# Shaping a helical minibinder for an ESX-1 secretion-associated protein

A lone tryptophan sits in a loop at one end of this binding site, which otherwise runs mostly along helices rich in leucine, alanine and arginine. The target is an ESX-1 secretion-associated protein from an Actinomycetes bacterium, possibly a single domain of it.

Target sequence: MPITSRPGDDLRGRAHQLRRTAGAIDDSGADGLYRRAGVDTWMGPTAARCLDELTTARRQLHEAAEALRRTARQLDQRADQADALTRLTTARGLPT

The starting binder has 76 residues and two helices: MSIEEKLKSYKKFQKRFIKDAKKEIKEYSKAIENKEIDEAFKKAKGFIRYLGYLVGDAKSIIKSADELLKELKKLK

The two are predicted to dock like this:
Amino acid sequence: MPITSRPGDDLRGRAHQLRRTAGAIDDSGADGLYRRAGVDTWMGPTAARCLDELTTARRQLHEAAEALRRTARQLDQRADQADALTRLTTARGLPT
Amino acid sequence: MSIEEKLKSYKKFQKRFIKDAKKEIKEYSKAIENKEIDEAFKKAKGFIRYLGYLVGDAKSIIKSADELLKELKKLK
Repeated sequence: MPITSRPGDDLRGRAHQLRRTAGAIDDSGADGLYRRAGVDTWMGPTAARCLDELTTARRQLHEAAEALRRTARQLDQRADQADALTRLTTARGLPT
Repeated sequence: MSIEEKLKSYKKFQKRFIKDAKKEIKEYSKAIENKEIDEAFKKAKGFIRYLGYLVGDAKSIIKSADELLKELKKLK
């Protein structure tokens, strides 16, 4: 961390990367295939199985993106806690 | 493997996946237009397989992020 002086900046950098990954997961293209499937085209047992598998994959990707965002929020909270500790020690004249 | 290394690997794999997936979506659409239903399902299955790879990699990243949070709690 040679360019940062705040103790929380490393954690904020990791939170940013997790949010970028969550956005990339949202852009996976699964919705494009789902929209093109069409009700009449996806009839029958083979089509129903493909739709179930696609729906499952879409849900798992959405859940992964949301889990990453929750972790990013927790990392931000820990970063704020670290910065607050530094402000407290600086206000008391203690070395950081 | 560090979370940063996993993120770099994920982005590299995703870039290749998106390129291949766009091709598969075009071929799926063409098969539907030509009423080649079996070929359309073959392309849909391939696309779903690629999505499965991304899900697996995303779960690995989540696991590493959870381990980081556990380590930070121990340091308090």

All structures here are predictions, and the binding outcomes are computed from their interfaces, not measured. Each design mutates the template, meaning the best binder so far.

## 1. Positions 28 and 72

The model suggests that mutating tyrosine 28 to glutamate and leucine 72 to alanine lowers affinity. In the template, Tyr28 on helix 1 lies against target Leu33, Arg36, Ala37 and Trp42, and hydrogen-bonds to that tryptophan. Leu72 on helix 2 meets target Leu11. The variant has no reliable placement, but trading an aromatic ring for a charge in partly greasy surroundings is a plausible cost.

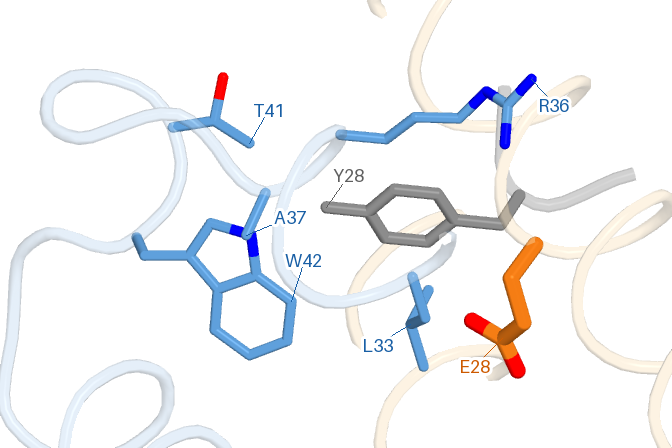
Tyrosine 28 to glutamate, overlaid on the template's pose near target Leu33, Arg36 and Trp42, with the old side chain gray, the new one orange and target residues blue. Each close-up shows one of several predicted models, with close polar atoms joined by dashes; only those that persist from model to model count as bonds in the text.

## 2. Positions 28 and 32

With tyrosine 28 to leucine and isoleucine 32 to valine, predicted affinity falls below the template's. Leucine stays hydrophobic but lacks the ring and hydroxyl, while valine shortens the side chain that touches target Thr41. The complex is too uncertain to show which matters.

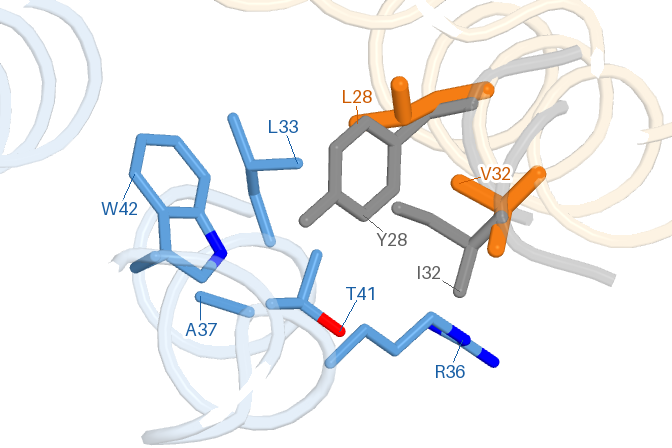
Tyrosine 28 to leucine and isoleucine 32 to valine, overlaid on the template's pose near target Leu33, Thr41 and Trp42.

## 3. Positions 28 and 41

If you mutate tyrosine 28 to aspartate and phenylalanine 41 to arginine, predicted binding goes down. Both aromatic rings give way to charges, including the one on helix 2 that rests against target Thr46. No dependable pose emerges, and either loss could be responsible.

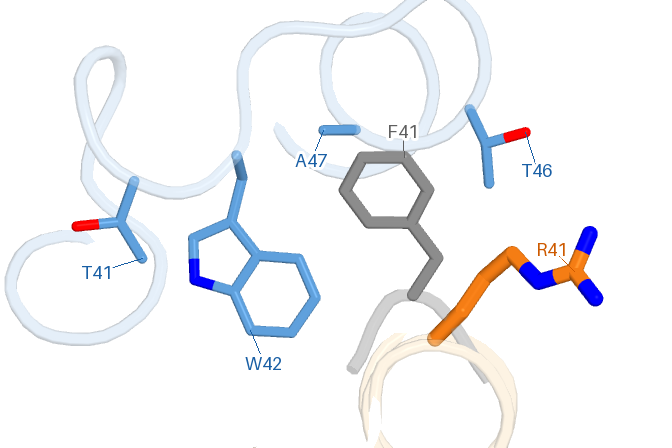
Phenylalanine 41 to arginine, with target Trp42, Thr46 and Ala47.

## 4. Position 65

Computed binding places alanine 65 to phenylalanine below the template. Ala65 on helix 2 already touches target Thr71 with only a methyl group. The variant cannot be placed with confidence, and a ring probably needs more room than this spot offers.

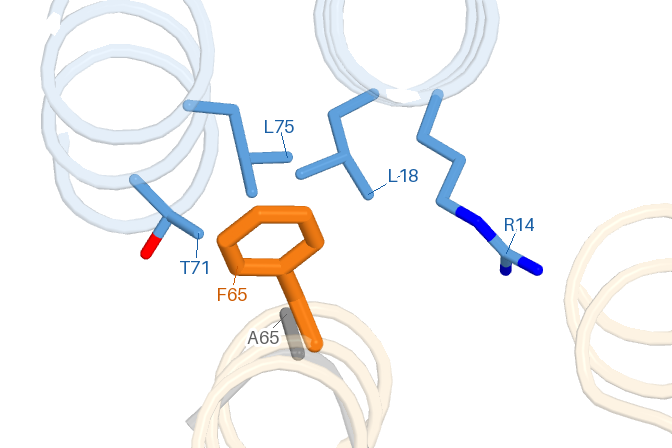
Alanine 65 to phenylalanine, overlaid on the template's pose near target Leu18, Thr71 and Leu75.

## 5. Position 62

Benchmarked against the template, isoleucine 62 to valine ranks higher for predicted binding. Both side chains nestle against target Ala64, Ala67 and Leu68, so the contacts do not explain the gain. The smaller one may let the helices settle more comfortably. Val62 is carried forward.

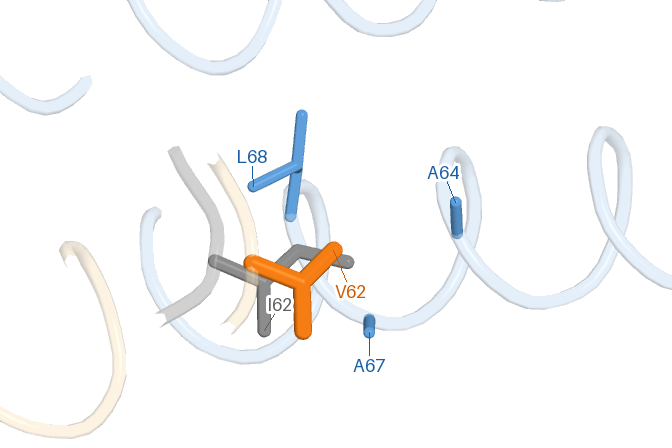
Isoleucine 62 to valine, with target Ala64, Ala67 and Leu68.

## 6. Positions 28 and 58

The variant with tyrosine 28 to glutamine and alanine 58 to tyrosine is expected to bind far worse than the template. It removes the ring beside target Leu33 and Arg36 and adds one on helix 2, where alanine suffices to reach target Ile25. Lost packing and crowding are both plausible, but no trustworthy pose distinguishes them.

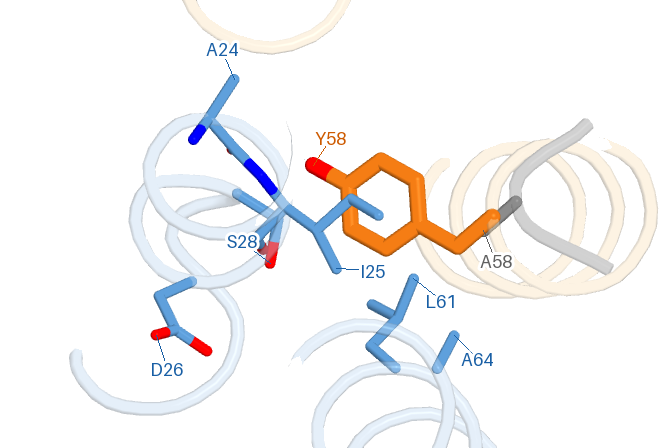
Alanine 58 to tyrosine, overlaid on the template's pose near target Ile25, Leu61 and Ala64.

## 7. Positions 28 and 69

The model suggests that tyrosine 28 to valine with leucine 69 to isoleucine leaves affinity far lower. Valine has little of tyrosine's reach, and isoleucine moves the branch point of a side chain fitted against target Thr71, Gln74 and Leu75. The pose is again uncertain. Every Tyr28 replacement accompanies a setback, though always alongside another mutation.

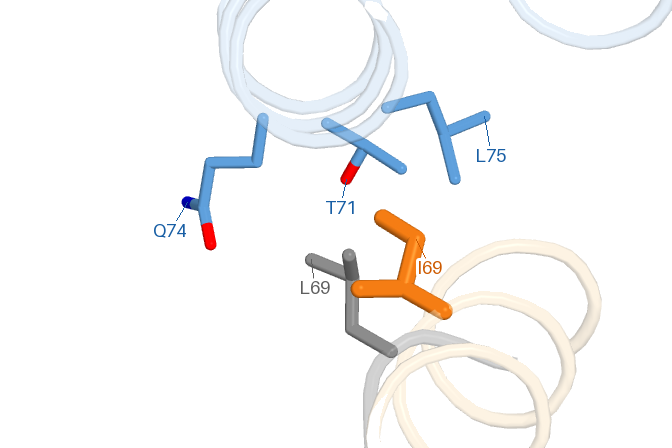
Leucine 69 to isoleucine, overlaid on the template's pose near target Thr71, Gln74 and Leu75.

## 8. Positions 25 and 32

With isoleucine 25 to leucine and isoleucine 32 to valine, predicted affinity is far higher. Ile25 only grazes target Gly29 and Arg36, whereas Leu25 settles against Gly29 and Leu33, a good hydrophobic match. Position 32 moves from target Thr41 to Asp40.

Helix 1 seems to reseat. Binder Gln14 and Lys22 gain hydrogen bonds to the backbone of target Thr21 and Asp27, and binder Ile18 meets target Ala24, while binder Leu7 and Tyr10 lose contacts. The credit cannot be divided, and both mutations enter the template.

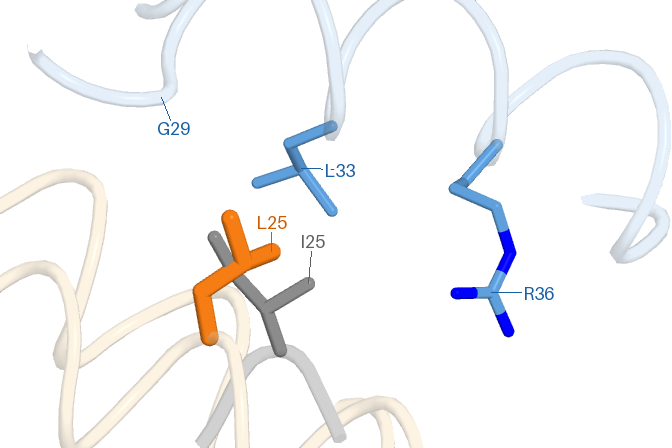
Isoleucine 25 to leucine, with target Gly29, Leu33 and Arg36.

## 9. Positions 4 and 58

Mutate glutamate 4 to serine and alanine 58 to methionine, and modelled binding drops steeply. Serine gives up a salt bridge to target Arg14. Methionine reaches target Thr21, Ile25 and Leu68, yet binder Lys22 loses its salt bridge to target Asp27, and binder Tyr28 and Val32 lose target Asp40. The added bulk may lever the chains apart.

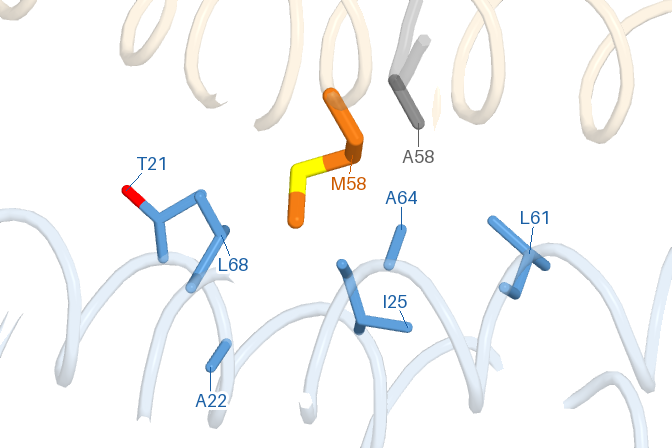
Alanine 58 to methionine, with target Thr21, Ile25 and Leu68.

## 10. Positions 26 and 72

Lysine 26 to glutamate with leucine 72 to alanine comes out above the template in predicted binding. Ala72 still touches target Leu11, and its backbone hydrogen-bonds to target Arg78. Position 26 has no lasting contact either way, although a negative charge might suit this arginine-rich target. Neither effect is isolated, and both mutations are kept.

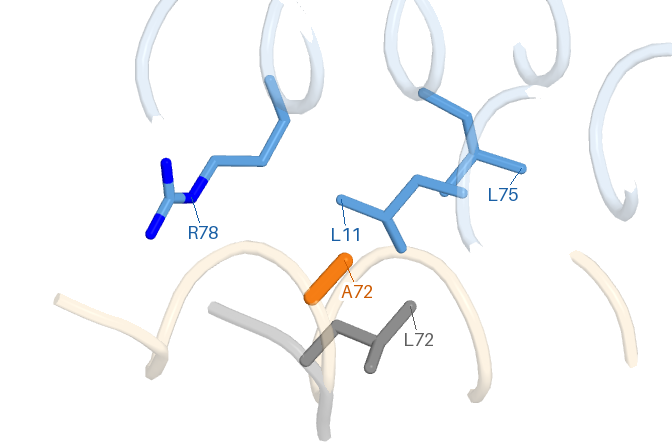
Leucine 72 to alanine, with target Leu11, Leu75 and Arg78.

## 11. Positions 41 and 55

Against the template, phenylalanine 41 to isoleucine with valine 55 to isoleucine ranks far lower for computed binding. Position 41 leaves target Trp42 and Ala47 for Thr46, and binder Tyr28 loses its hydrogen bond to Trp42. Ile55 keeps the same target neighbors, Ala57, Gln60 and Leu61. Disruption around the tryptophan looks the likelier cause.

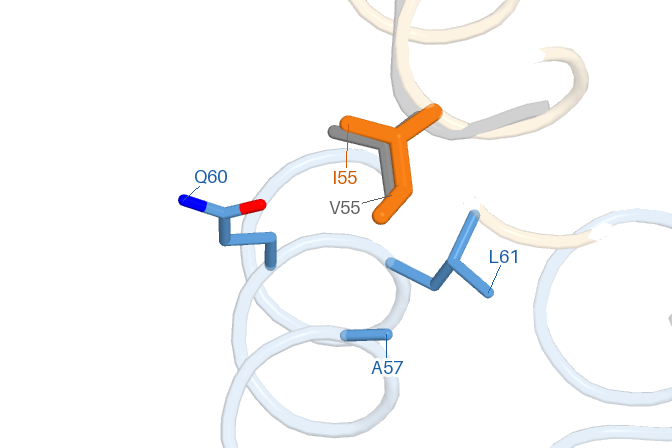
Valine 55 to isoleucine, with target Ala57, Gln60 and Leu61.

## 12. Positions 47 and 65

The variant with phenylalanine 47 to leucine and alanine 65 to glycine is predicted to bind worse. Phe47 on helix 2 covers target Gly29, Ala30 and Leu33, but leucine retains only Leu33. Glycine loses Ala65's contact with target Leu18 and may loosen the helix. Binder Asp66 also loses its hydrogen bond to target Thr71.

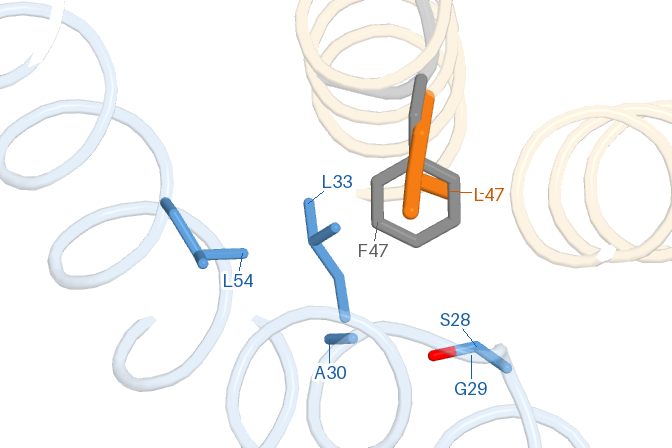
Phenylalanine 47 to leucine, with target Gly29, Ala30 and Leu33.

## 13. Positions 22 and 76

The model suggests that lysine 22 to serine with lysine 76 to alanine sharply reduces affinity. Lys22 hydrogen-bonds to the backbone of target Asp27, which serine seems too short to reach, and the bond from binder Asp66 to target Thr71 also goes. Terminal position 76 only brushes target Arg78 and Leu85 in either form, so suspicion falls on position 22.

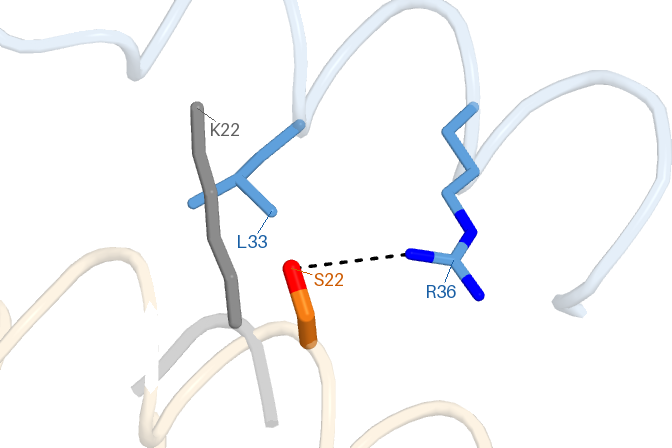
Lysine 22 to serine, with the template overlaid on the variant's pose near target Leu33 and Arg36.

## 14. Positions 11 and 76

With lysine 11 to leucine and lysine 76 to serine, predicted affinity is far below the template's. Position 11 on helix 1 trades a hydrogen bond to target Gln17 for nonpolar contact with Thr21, apparently a poor exchange. Ser76 stays peripheral, while binder Asp66 and Leu75 lose hydrogen bonds to target Thr71 and Arg78.

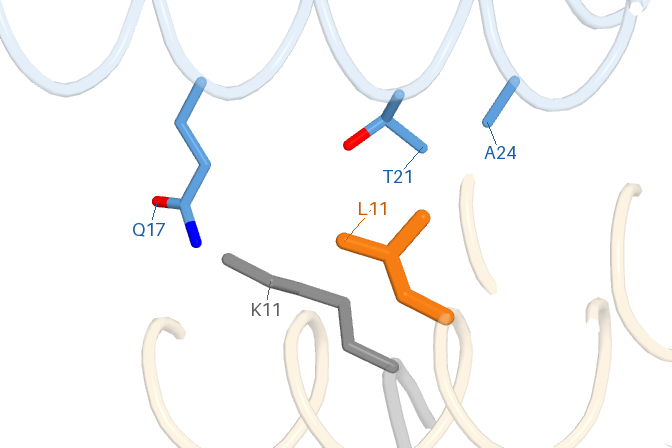
Lysine 11 to leucine, with target Gln17, Thr21 and Ala24.

## 15. Positions 29 and 54

If you mutate serine 29 to threonine and leucine 54 to phenylalanine, expected binding falls a long way. Thr29 fails to keep serine's hydrogen bond to target Arg36. Phe54 on helix 2 retains target Leu61 and adds Ser28, but binder Lys22 loses its bond to neighboring Asp27. The ring may be pushing helix 1 out of position.

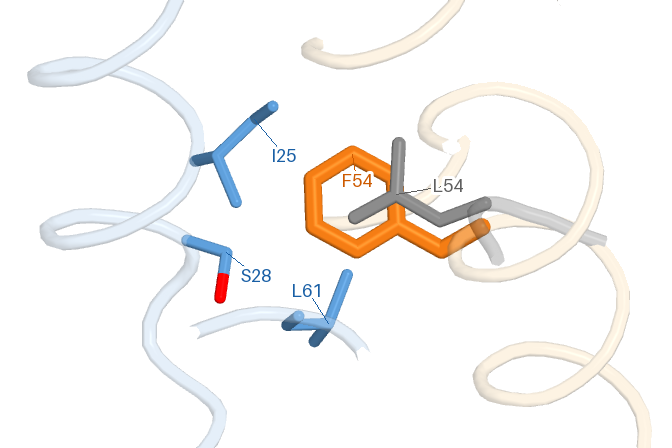
Leucine 54 to phenylalanine, with target Ile25, Ser28 and Leu61.

## 16. Positions 4 and 76

Computed binding puts glutamate 4 to serine with lysine 76 to serine about level with the template, which stays unchanged. The salt bridge to target Arg14 and the faint terminal contacts disappear at little apparent cost. This points toward Met58 in design 9 and Leu11 in design 14 as the damaging mutations.

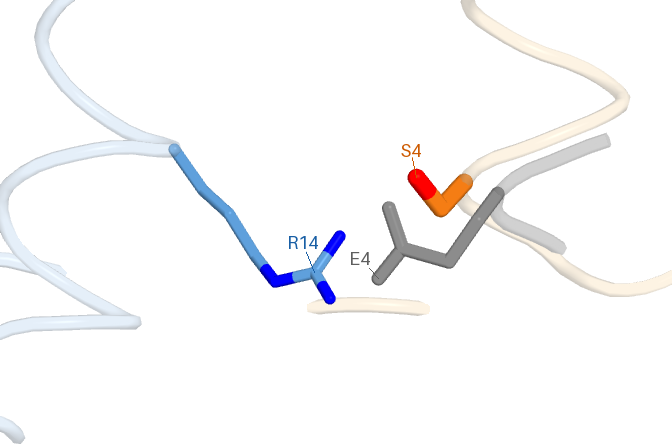
Glutamate 4 to serine, with target Arg14.

## 17. Position 58

Compared with the template, alanine 58 to proline ranks far lower for predicted binding. Ala58 sits lightly against target Ile25, Leu61 and Ala64. The variant yields no credible pose, probably because proline breaks backbone hydrogen bonding in the middle of helix 2.

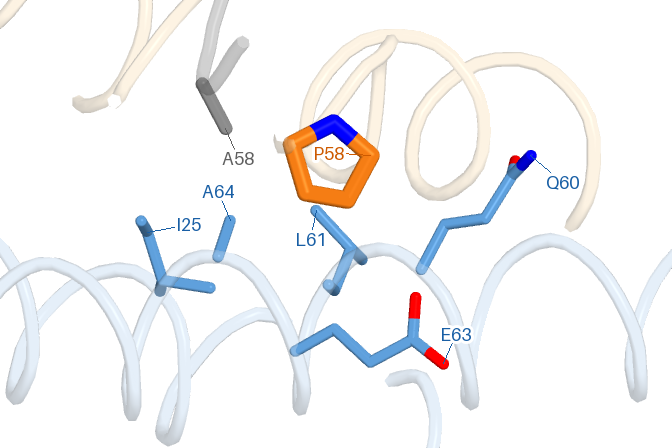
Alanine 58 to proline, overlaid on the template's pose near target Ile25, Leu61 and Ala64.

## 18. Position 54

The leucine 54 to tryptophan variant is modelled to bind far worse. Like phenylalanine, tryptophan keeps target Leu61 and adds Ser28, while binder Lys22 loses target Asp27. Binder Ile18 and Phe41 also lose target Ala24 and Ala47, despite new contacts from binder Leu7 and Tyr10. This single mutation supports the idea that bulk here displaces the binder.

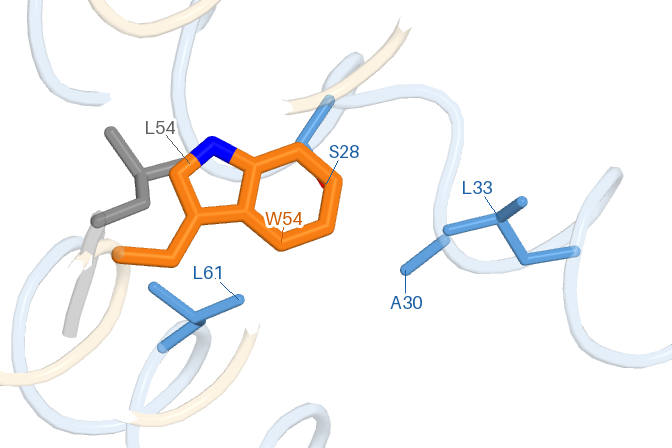
Leucine 54 to tryptophan, with target Ser28, Leu33 and Leu61.

## The overall best and what the predictions favor

Design 10 is the best, with a confidently modelled interface and far stronger predicted binding than the start. It carries Leu25, Glu26, Val32, Val62 and Ala72.

Final sequence: MSIEEKLKSYKKFQKRFIKDAKKELEEYSKAVENKEIDEAFKKAKGFIRYLGYLVGDAKSIVKSADELLKEAKKLK

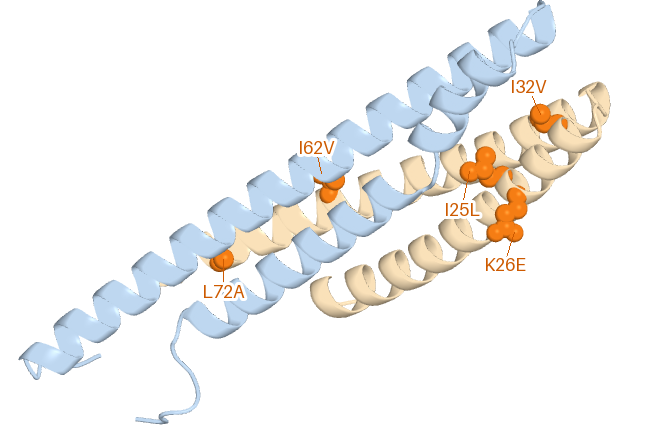
The whole final complex, with the target pale blue, the binder pale orange and side chains that differ from the start as orange spheres.

Around target Leu33 and Trp42, the predictions favor aromatic rings at binder positions 28, 41 and 47, with Leu25 and Val32 alongside. Tyrosine suits position 28 because it can both cover Leu33 and hydrogen-bond to Asp40 and Trp42. They also favor keeping binder Lys11, Lys22 and Ser29 as polar partners for target Gln17, Asp27 and Arg36. These preferences all rest on paired mutations.

Along helix 2, the predictions favor modest aliphatic side chains: leucine at 54 and 69, valine at 55 and 62, and alanine at 58, 65 and 72. Binder positions 4 and 76 appear tolerant. Avoid large rings at 54 and 65, bulk or proline at 58, and extra local contact that costs hydrogen bonds elsewhere.